The target is a plasmid stabilization protein from Haliea.

Target sequence: MLFGRQKPNQGCLPIEAAENPPFPSLTSLRHPEVEIKLLKLAQLEFEEAVTYYESEQIGLGGRFRSEVLRSISRIQQFPIAYQQFSPGTRRCLIAKFPYGIIYHYSPEQDEIVIVAIAHLHRRPDYWVSRES

Starting antibody Fv, numbered sequentially along each chain: VH: QVQLQQSDAELVKPGASVKISCKASGYNFTGFNMHWVKQKPEQGLEWIGYINPKKGKTKYNEKFKGKATLTADKSSSTAYMQLNSLTSEDSAVYFCKMQFFEYWGQGTTLTVSS VL: DIVMTQSQKFMSTSLGNRVSVTCKASQNVGFFVAWFQQKPGQSPKTLIYSTFIQHSGVPDRFTGSGSGTDFTLTINNVQSEDLAEYFCQQDNSLPQTFGGGTKLEIK

This is the structural model for those sequences.
Amino acid sequence: MLFGRQKPNQGCLPIEAAENPPFPSLTSLRHPEVEIKLLKLAQLEFEEAVTYYESEQIGLGGRFRSEVLRSISRIQQFPIAYQQFSPGTRRCLIAKFPYGIIYHYSPEQDEIVIVAIAHLHRRPDYWVSRES
Amino acid sequence: QVQLQQSDAELVKPGASVKISCKASGYNFTGFNMHWVKQKPEQGLEWIGYINPKKGKTKYNEKFKGKATLTADKSSSTAYMQLNSLTSEDSAVYFCKMQFFEYWGQGTTLTVSS
Amino acid sequence: DIVMTQSQKFMSTSLGNRVSVTCKASQNVGFFVAWFQQKPGQSPKTLIYSTFIQHSGVPDRFTGSGSGTDFTLTINNVQSEDLAEYFCQQDNSLPQTFGGGTKLEIK
């Protein structure tokens, strides 16, 4: 008899989609708006990714932009819902794309700083030098 | 650096047609939709439509269907808007605008005068 | 069509003040809002896109906030060159639609 069955390899080649925890509908909650700030390097990563995906397929850059903005909306509503990641940061995975949003939440300043919009295959702390 | 250079101002008679150009530089022209916007003096901005320069796909605001025709020439990185059957209501400044990153052309003033 | 409403047509302020220009969408547009500055005789200049992303070369004193239906452009430390008209735009749904504009005057 063979030893117990191995599960199929779940580590497919590049992750095309990300899963976030379920959250209440945006229309069911009304909060004072937490301010969103985006570090310049995170903005460049975002713009590069939009450009890349649009060049690969018409409309795909637009879909990436939409998923990033929807993820940021969820972060704004539930800033502590996502797992702590690197020192002082949390990561929200972006649906349908192999990217995560790395952010810092400051409850005292009522703000969220987007530190990176990172491809999941990058080293998980490459943004640490960006934090002040 | 992204630049959108539009053609010069036009003075035309009612009933004529005009073709406004928008030459793009500093980015991959075929990688982004090109939008067109109308602004009348002392009035708001109206979205006319867009063209995808790679495939030629267009979308129009219903208000401008039949009035505006959008085309693009990949080899010259130039988008065009033709306006037909001109009336005084078509007198305005017309802008091209890059999708997503929102770079604007300098505008082309169209004056329709009898 | 989504109506973008800028209820303040005119605003007046002094140098160094903080000013908030507001825009309300008739339905939820997420973060799909941009802000433009337009000076007389000039084309619009993008200040902010995607609600909070500063456009290239825009001073840090311009910030954007909001989501869904309520959006704000904040101008900190107002300078004399900020004399202009300010427009919001949504690109969540076609047709793209613009606010009516807010003219900022500086005493």
């Amino acid at each position: 008899m063979l030893f117990g069955r191995q599960k199929p390899n779940q580590g497919c080649l590049p992750i095309e989609a990300a899963e976030n925890p379920p959250f209440p509908s945006l229309t069911s909650l009304r909060h004072p708006e937490v301010e969103i700030k985006l570090l310049k390097l995170a903005q460049l990563e975002f713009e590069e990714a939009v450009t890349y995906y649009e060049s690969e397929q018409i409309g795909l850059g637009g879909r990436f932009r939409s998923e990033v903005l929807r993820s940021i909306s969820r972060i704004q509503q539930f800033p502590i819902a996502y797992q702590q990641f690197s020192p002082g940061t949390r990561r929200c995975l972006i649906a349908k794309f192999p990217y995560g949003i790395i952010y810092h939440y400051s409850p005292e300043q009522d703000e969220i700083v987007i530190v990176a919009i990172a491809h999941l295959h990058r080293r998980p702390d490459y943004w640490v030098s960006r934090e002040s | 650096q992204v630049q959108l250079q539009q053609s010069d101002a036009e003075l035309v008679k009612p009933g004529a047609s005009v073709k406004i150009s928008c030459k793009a530089s500093g980015y991959n022209f075929t990688g982004f939709n090109m939008h067109w916007v109308k602004q009348k003096p002392e009035q708001g901005l109206e979205w006319i439509g867009y063209i995808n320069p790679k495939k030629g796909k267009t979308k129009y605001n219903e208000k401008f269907k039949g009035k505006a025709t959008l085309t693009a020439d990949k080899s010259s990185s130039t988008a065009y808007m033709q306006l037909n059957s001109l009336t005084s209501e078509d007198s305005a400044v017309y802008f091209c605008k890059m999708q997503f990153f929102e770079y604007w052309g300098q505008g082309t003033t169209l004056t329709v005068s009898s | 069509d989504i109506v973008m409403t800028q209820s303040q047509k005119f605003m007046s302020t002094s140098l160094g003040n903080r000013v908030s220009v507001t825009c309300k969408a008739s339905q939820n547009v997420g973060f799909f809002v941009a802000w433009f500055q337009q000076k007389p005789g000039q084309s619009p200049k993008t200040l902010i896109y995607s609600t909070f992303i500063q456009h290239s070369g825009v001073p840090d004193r311009f910030t954007g906030s909001g989501s869904g239906t309520d959006f704000t452009l904040t101008i900190n430390n107002v300078q004399s060159e900020d004399l202009a008209e300010y427009f919001c735009q949504q690109d969540n749904s076609l047709p793209q639609t613009f606010g009516g504009g807010t003219k900022l005057e500086i005493k």

All structures and outcomes described here are computational predictions, not measurements.

## Mutant 1: heavy-chain F101N

Carrying heavy-chain F101N, the antibody is predicted to be a weaker binder than the running best, here the starting design. In CDR-H3, F101 lies against target E47 and V50 on a helix. Asparagine only grazes target T51, and the pose shifts, suggesting that a small polar group cannot replace the ring's broad nonpolar surface.

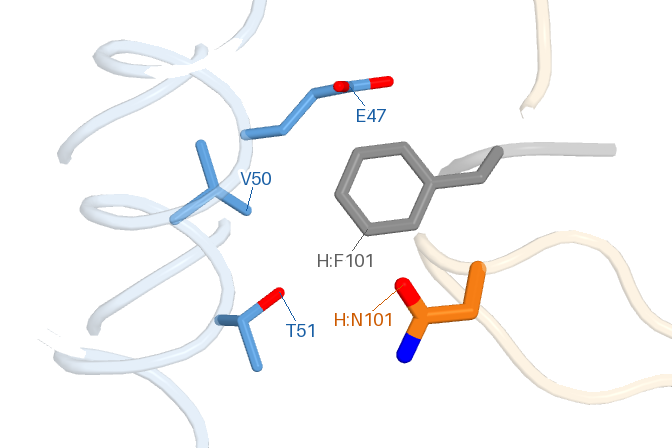
Heavy-chain F101N with target E47, V50 and T51; close-ups show the old side chain gray, the new one orange and the target blue. Only one of the repeated predictions is pictured each time, with dashes for its possible hydrogen bonds; a bond that most other predictions lack is treated as absent in the text.

## Mutant 2: light-chain F31K

In the light-chain F31K variant, predicted recognition of the target is far poorer than in the running best. This CDR-L1 phenylalanine covers target L69, I72, S73 and Q76. Lysine yields no reliable complex, perhaps because its charge is poorly accommodated beside the leucine and isoleucine.

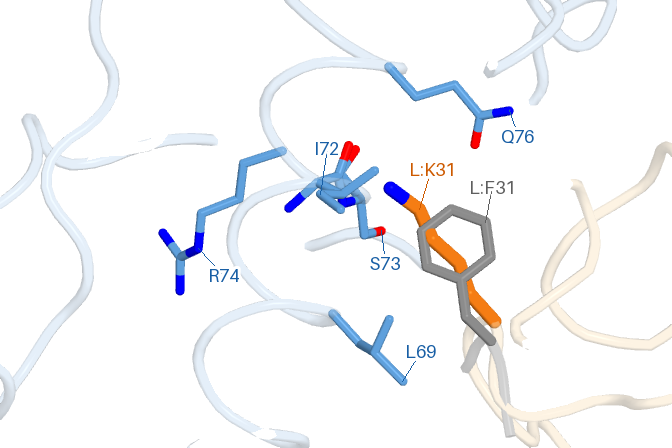
Light-chain F31K overlaid on the earlier pose, with target L69, I72, S73 and Q76.

## Mutant 3: light-chain S50E/F52L

For the light-chain S50E/F52L variant, modelled binding to the target deteriorates. In CDR-L2, glutamate turns the serine's hydrogen bond to target R65 into a salt bridge, while leucine keeps the ring's contact with target I36 but loses I72. The pose shifts, and heavy-chain contacts with target T51 and I58 disappear. The new ion pair apparently fails to offset these losses, although the two replacements cannot be judged separately.

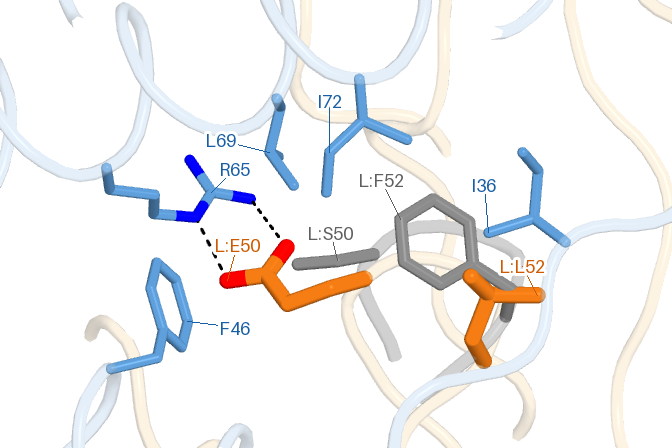
Light-chain S50E/F52L with target I36, R65, L69 and I72.

## Mutant 4: heavy-chain F100G

The heavy-chain F100G variant is predicted to bind the target less avidly than the running best. From CDR-H3, F100 spans two helices, touching target V50, E54, G61, G62 and R65. Glycine makes no lasting contact, the pose moves, and heavy-chain N52 and K55 leave target I58. The target's glycines probably leave room that a large side chain needs to fill.

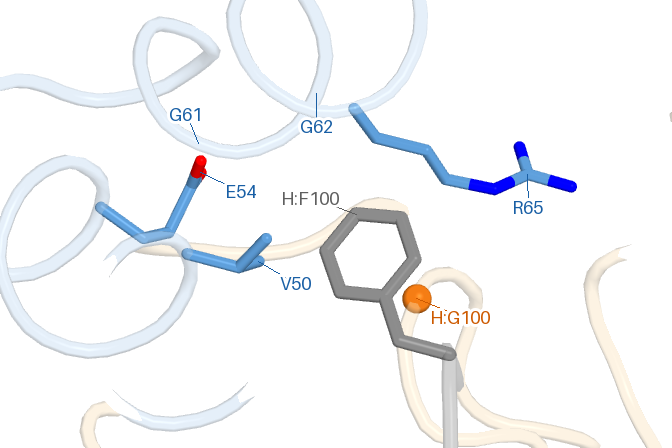
Heavy-chain F100G with target V50, E54, G61, G62 and R65.

## Mutant 5: heavy-chain F101M

Introducing heavy-chain F101M is expected to lower binding to the target. Like asparagine, methionine gives up target E47 and V50 and merely brushes T51. Hydrophobicity alone thus seems insufficient, and the ring's flat shape may matter.

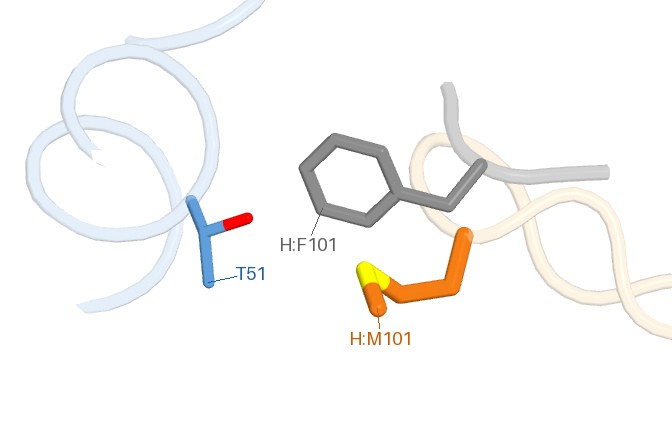
Heavy-chain F101M with target T51, the old binder overlaid on the new pose.

## Mutant 6: light-chain F31M

Light-chain F31M makes predicted binding stronger and is carried forward as the running best. Methionine retains target I72 and S73, gives up L69 and Q76 in this model, and light-chain F52 now also reaches target L38. A flexible, uncharged side chain may fit this helix more comfortably than the ring, while avoiding the charge of lysine.

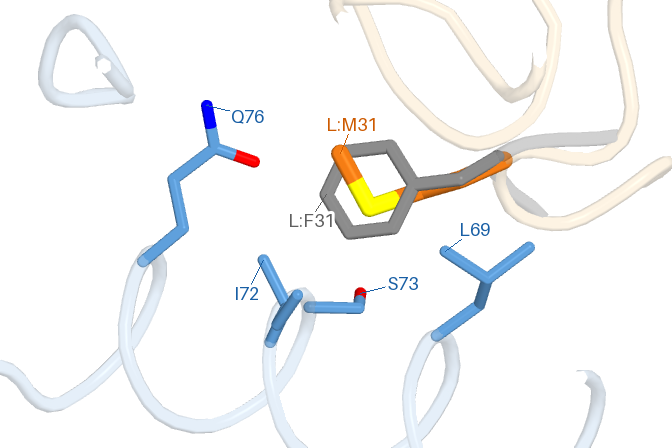
Light-chain F31M with target L69, I72, S73 and Q76.

## Mutant 7: heavy-chain G31Q

Carrying heavy-chain G31Q, the antibody is predicted to be a weaker binder than the running best. This CDR-H1 glycine scarcely reaches target E54, whereas glutamine rests against target S55. The added contact does not explain the decline, though an amide brought to the interface without a hydrogen-bond partner could be costly.

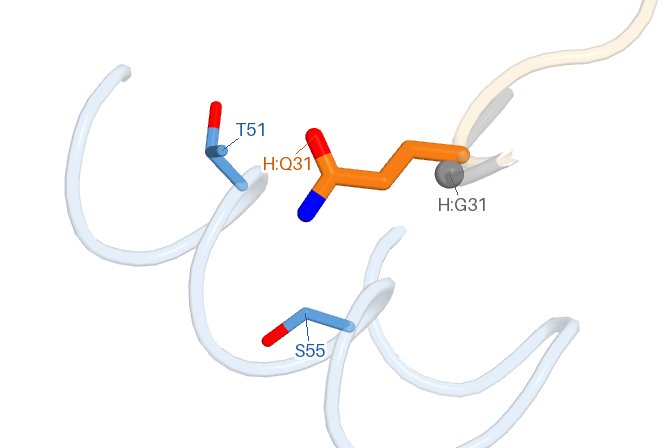
Heavy-chain G31Q with target T51 and S55.

## Mutant 8: light-chain F52Y

In the light-chain F52Y variant, computed recognition is much poorer than in the running best. F52 sits against target I36 and L38 on a strand and I72 on a helix. With tyrosine, no dependable pose emerges. The only addition is a hydroxyl, for which this nonpolar patch may offer neither room nor a partner.

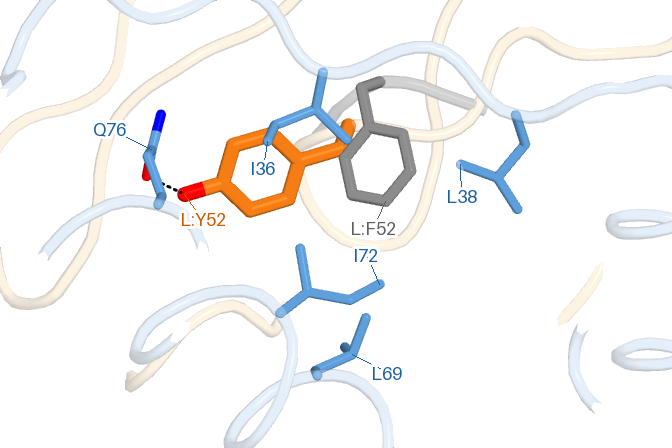
Light-chain F52Y with target I36, L38 and I72.

## Mutant 9: light-chain Y49F

For the light-chain Y49F variant, modelled binding declines. Framework residue Y49 hydrogen-bonds to target E47, whereas phenylalanine makes only glancing contact with target Q43 and E47. Here the hydroxyl appears useful, since it has a carboxylate to pair with.

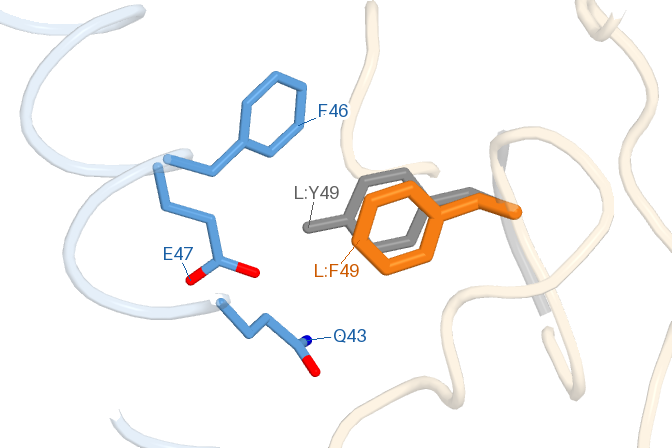
Light-chain Y49F with target Q43, F46 and E47.

## Mutant 10: heavy-chain N52L/F100R

The heavy-chain N52L/F100R variant is expected to bind far less avidly than the running best. N52, in CDR-H2, normally touches target loop residue I58, and F100 lies between the helices. The mutant cannot be placed with confidence. Arginine near target R65 could be repelled, but the leucine may also contribute.

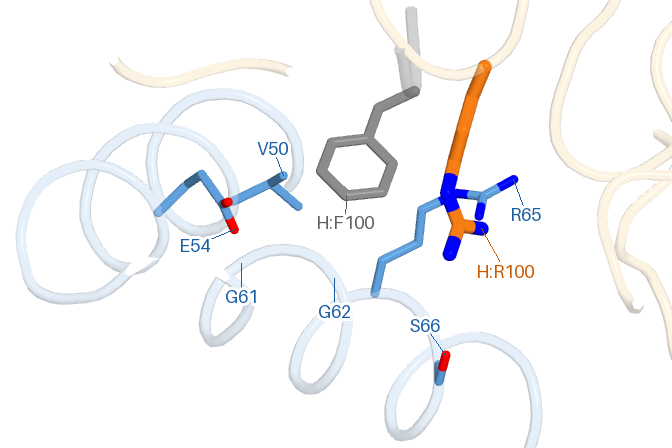
Heavy-chain F100R overlaid on the earlier pose, with target V50, G61, G62 and R65.

## Mutant 11: heavy-chain N28D, light-chain F52R

Introducing heavy-chain N28D/light-chain F52R is predicted to lower binding sharply. No trustworthy arrangement of the complex is found. N28, in CDR-H1, has no persistent target contact to lose, whereas arginine would bring a charge to target I36, L38 and I72. The light-chain replacement is therefore the likelier cause, though it is not tested alone.

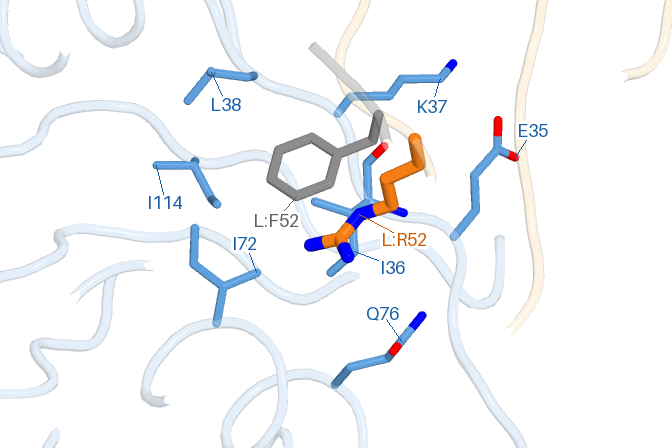
Light-chain F52R overlaid on the earlier pose, with target I36, L38 and I72.

## Mutant 12: heavy-chain N28Y

Heavy-chain N28Y makes little difference to predicted binding and is not retained. Neither asparagine nor tyrosine engages the target steadily, so the position seems to lie outside the working interface.

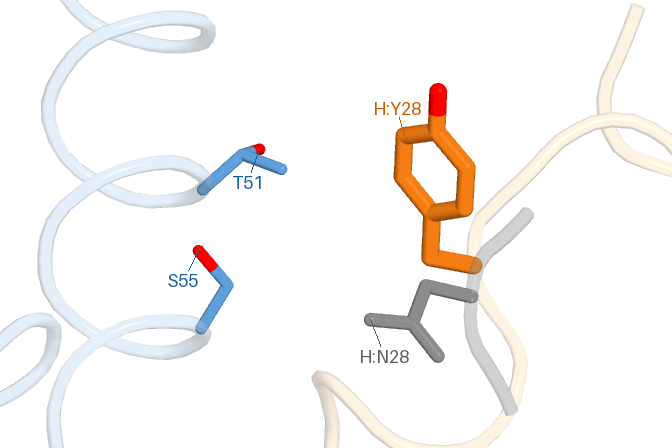
Heavy-chain N28Y with target T51 and S55.

## Mutant 13: heavy-chain F101N

Carrying heavy-chain F101N, now alongside light-chain M31, the binder is predicted to be much weaker than the running best. Asparagine again removes the ring that meets target E47 and V50, and this time no convincing pose results. The contacts do not explain the larger penalty, but both backgrounds favor phenylalanine.

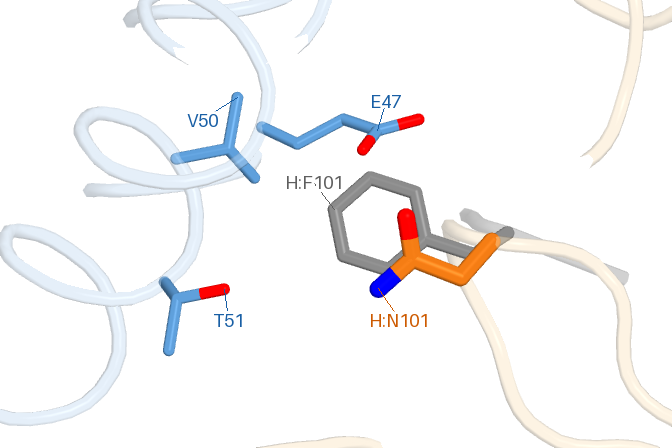
Heavy-chain F101N with target E47, V50 and T51.

## Mutant 14: heavy-chain F100Y, light-chain F32N

In the heavy-chain F100Y/light-chain F32N variant, predicted recognition improves over the running best, and both replacements are carried forward. Tyrosine keeps a ring against target V50, G62 and R65 and adds hydrogen bonds to target E54 and the G62 backbone. In CDR-L1, asparagine trades the phenylalanine's contacts with target R65, S66 and L69 for a hydrogen bond to R65. Both new polar groups find partners, which plausibly explains the gain, but neither can be credited alone.

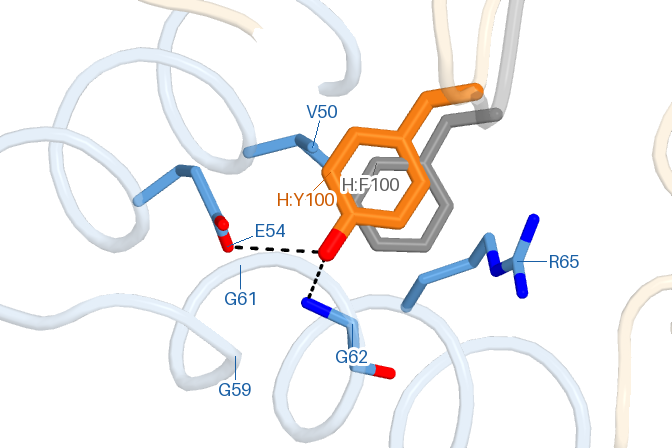
Heavy-chain F100Y with target V50, E54, G62 and R65.

## Mutant 15: heavy-chain Y100R, light-chain Y49N

For the heavy-chain Y100R/light-chain Y49N variant, computed binding deteriorates severely. Both tyrosines are removed, the first hydrogen-bonded to target E54 and G62 and the second to target E47, and the pose becomes too uncertain to read. Arginine may be a poor substitute for the ring, and asparagine may be too short to reach the glutamate. Their separate effects are unknown.

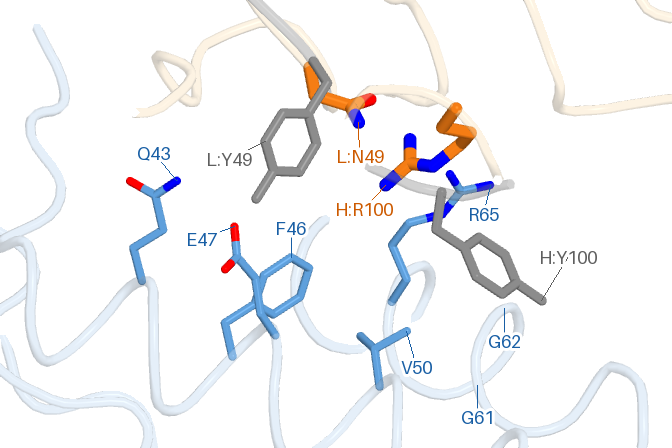
Heavy-chain Y100R/light-chain Y49N overlaid on the earlier pose, with target E47, V50, G62 and R65.

## Mutant 16: light-chain M31N

The light-chain M31N variant is predicted to bind less avidly than the running best. Methionine touches target L69 in this background. Asparagine keeps that contact and adds hydrogen bonds to the L69 backbone and target S73. These may not repay the cost of stripping water from an amide, consistent with a preference for nonpolar side chains here.

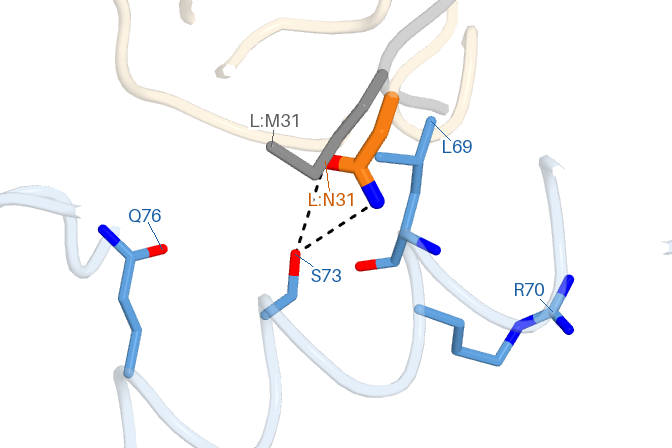
Light-chain M31N with target L69 and S73.

## Mutant 17: heavy-chain G31I

Introducing heavy-chain G31I is expected to raise binding, and the replacement is kept. Where glycine hardly meets target E54, isoleucine lies along target T51, E54 and S55, and neighboring heavy-chain F32 also gains E54. Given the result with glutamine, the benefit seems to come from branched, nonpolar bulk rather than size alone.

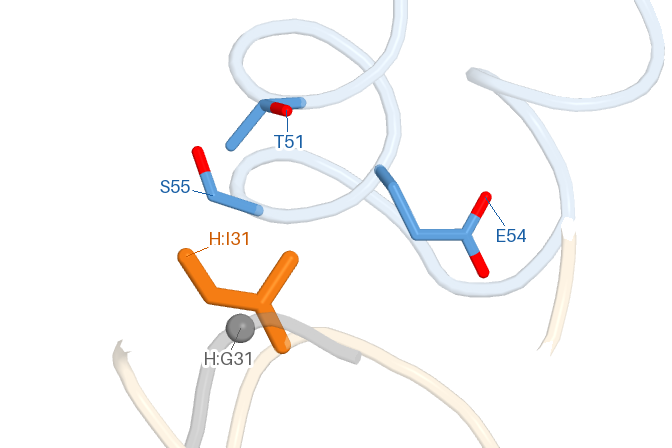
Heavy-chain G31I with target T51, E54 and S55.

## Final design

The best design overall is mutant 17, which combines heavy-chain G31I/F100Y with light-chain F31M/F32N. It is predicted to bind far better than the starting design, and its interface is modelled with confidence.

Final sequence: VH: QVQLQQSDAELVKPGASVKISCKASGYNFTIFNMHWVKQKPEQGLEWIGYINPKKGKTKYNEKFKGKATLTADKSSSTAYMQLNSLTSEDSAVYFCKMQYFEYWGQGTTLTVSS VL: DIVMTQSQKFMSTSLGNRVSVTCKASQNVGMNVAWFQQKPGQSPKTLIYSTFIQHSGVPDRFTGSGSGTDFTLTINNVQSEDLAEYFCQQDNSLPQTFGGGTKLEIK

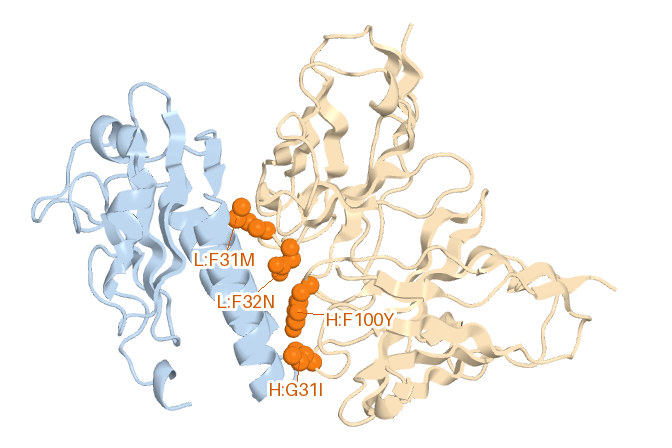
The final complex, with the target pale blue, the binder pale orange and side chains that differ from the start as orange spheres.

## What the target favors

On the heavy chain, the predictions favor two aromatic rings in CDR-H3: phenylalanine at 101 against target E47 and V50, and at 100 a tyrosine whose hydrogen bonds reach target E54 and G62. Isoleucine at 31 extends coverage along target T51 to S55, while N52 and K55 meet target I58.

On the light chain, they favor methionine at 31 over target L69, I72 and S73, phenylalanine at 52 against target I36, L38 and I72, and tyrosine at 49 to pair with target E47. Light-chain N32 accompanies a gain, but its bond to target R65 does not persist in the final model. Three light-chain residues are never varied yet also hold the modelled interface: I53 against target L38, Q43 and F46, Q54 through a backbone hydrogen bond with target Q43, and D91 in a salt bridge with target R65.

The predictions disfavor removing either CDR-H3 ring, placing glutamine at heavy-chain 31, and putting polar or charged groups at light-chain 31 or 52. Arginine at heavy-chain 100 is also suspect, though seen only in double mutants. Extra hydrogen bonds or salt bridges appear to offer little when they come at the expense of a good nonpolar fit.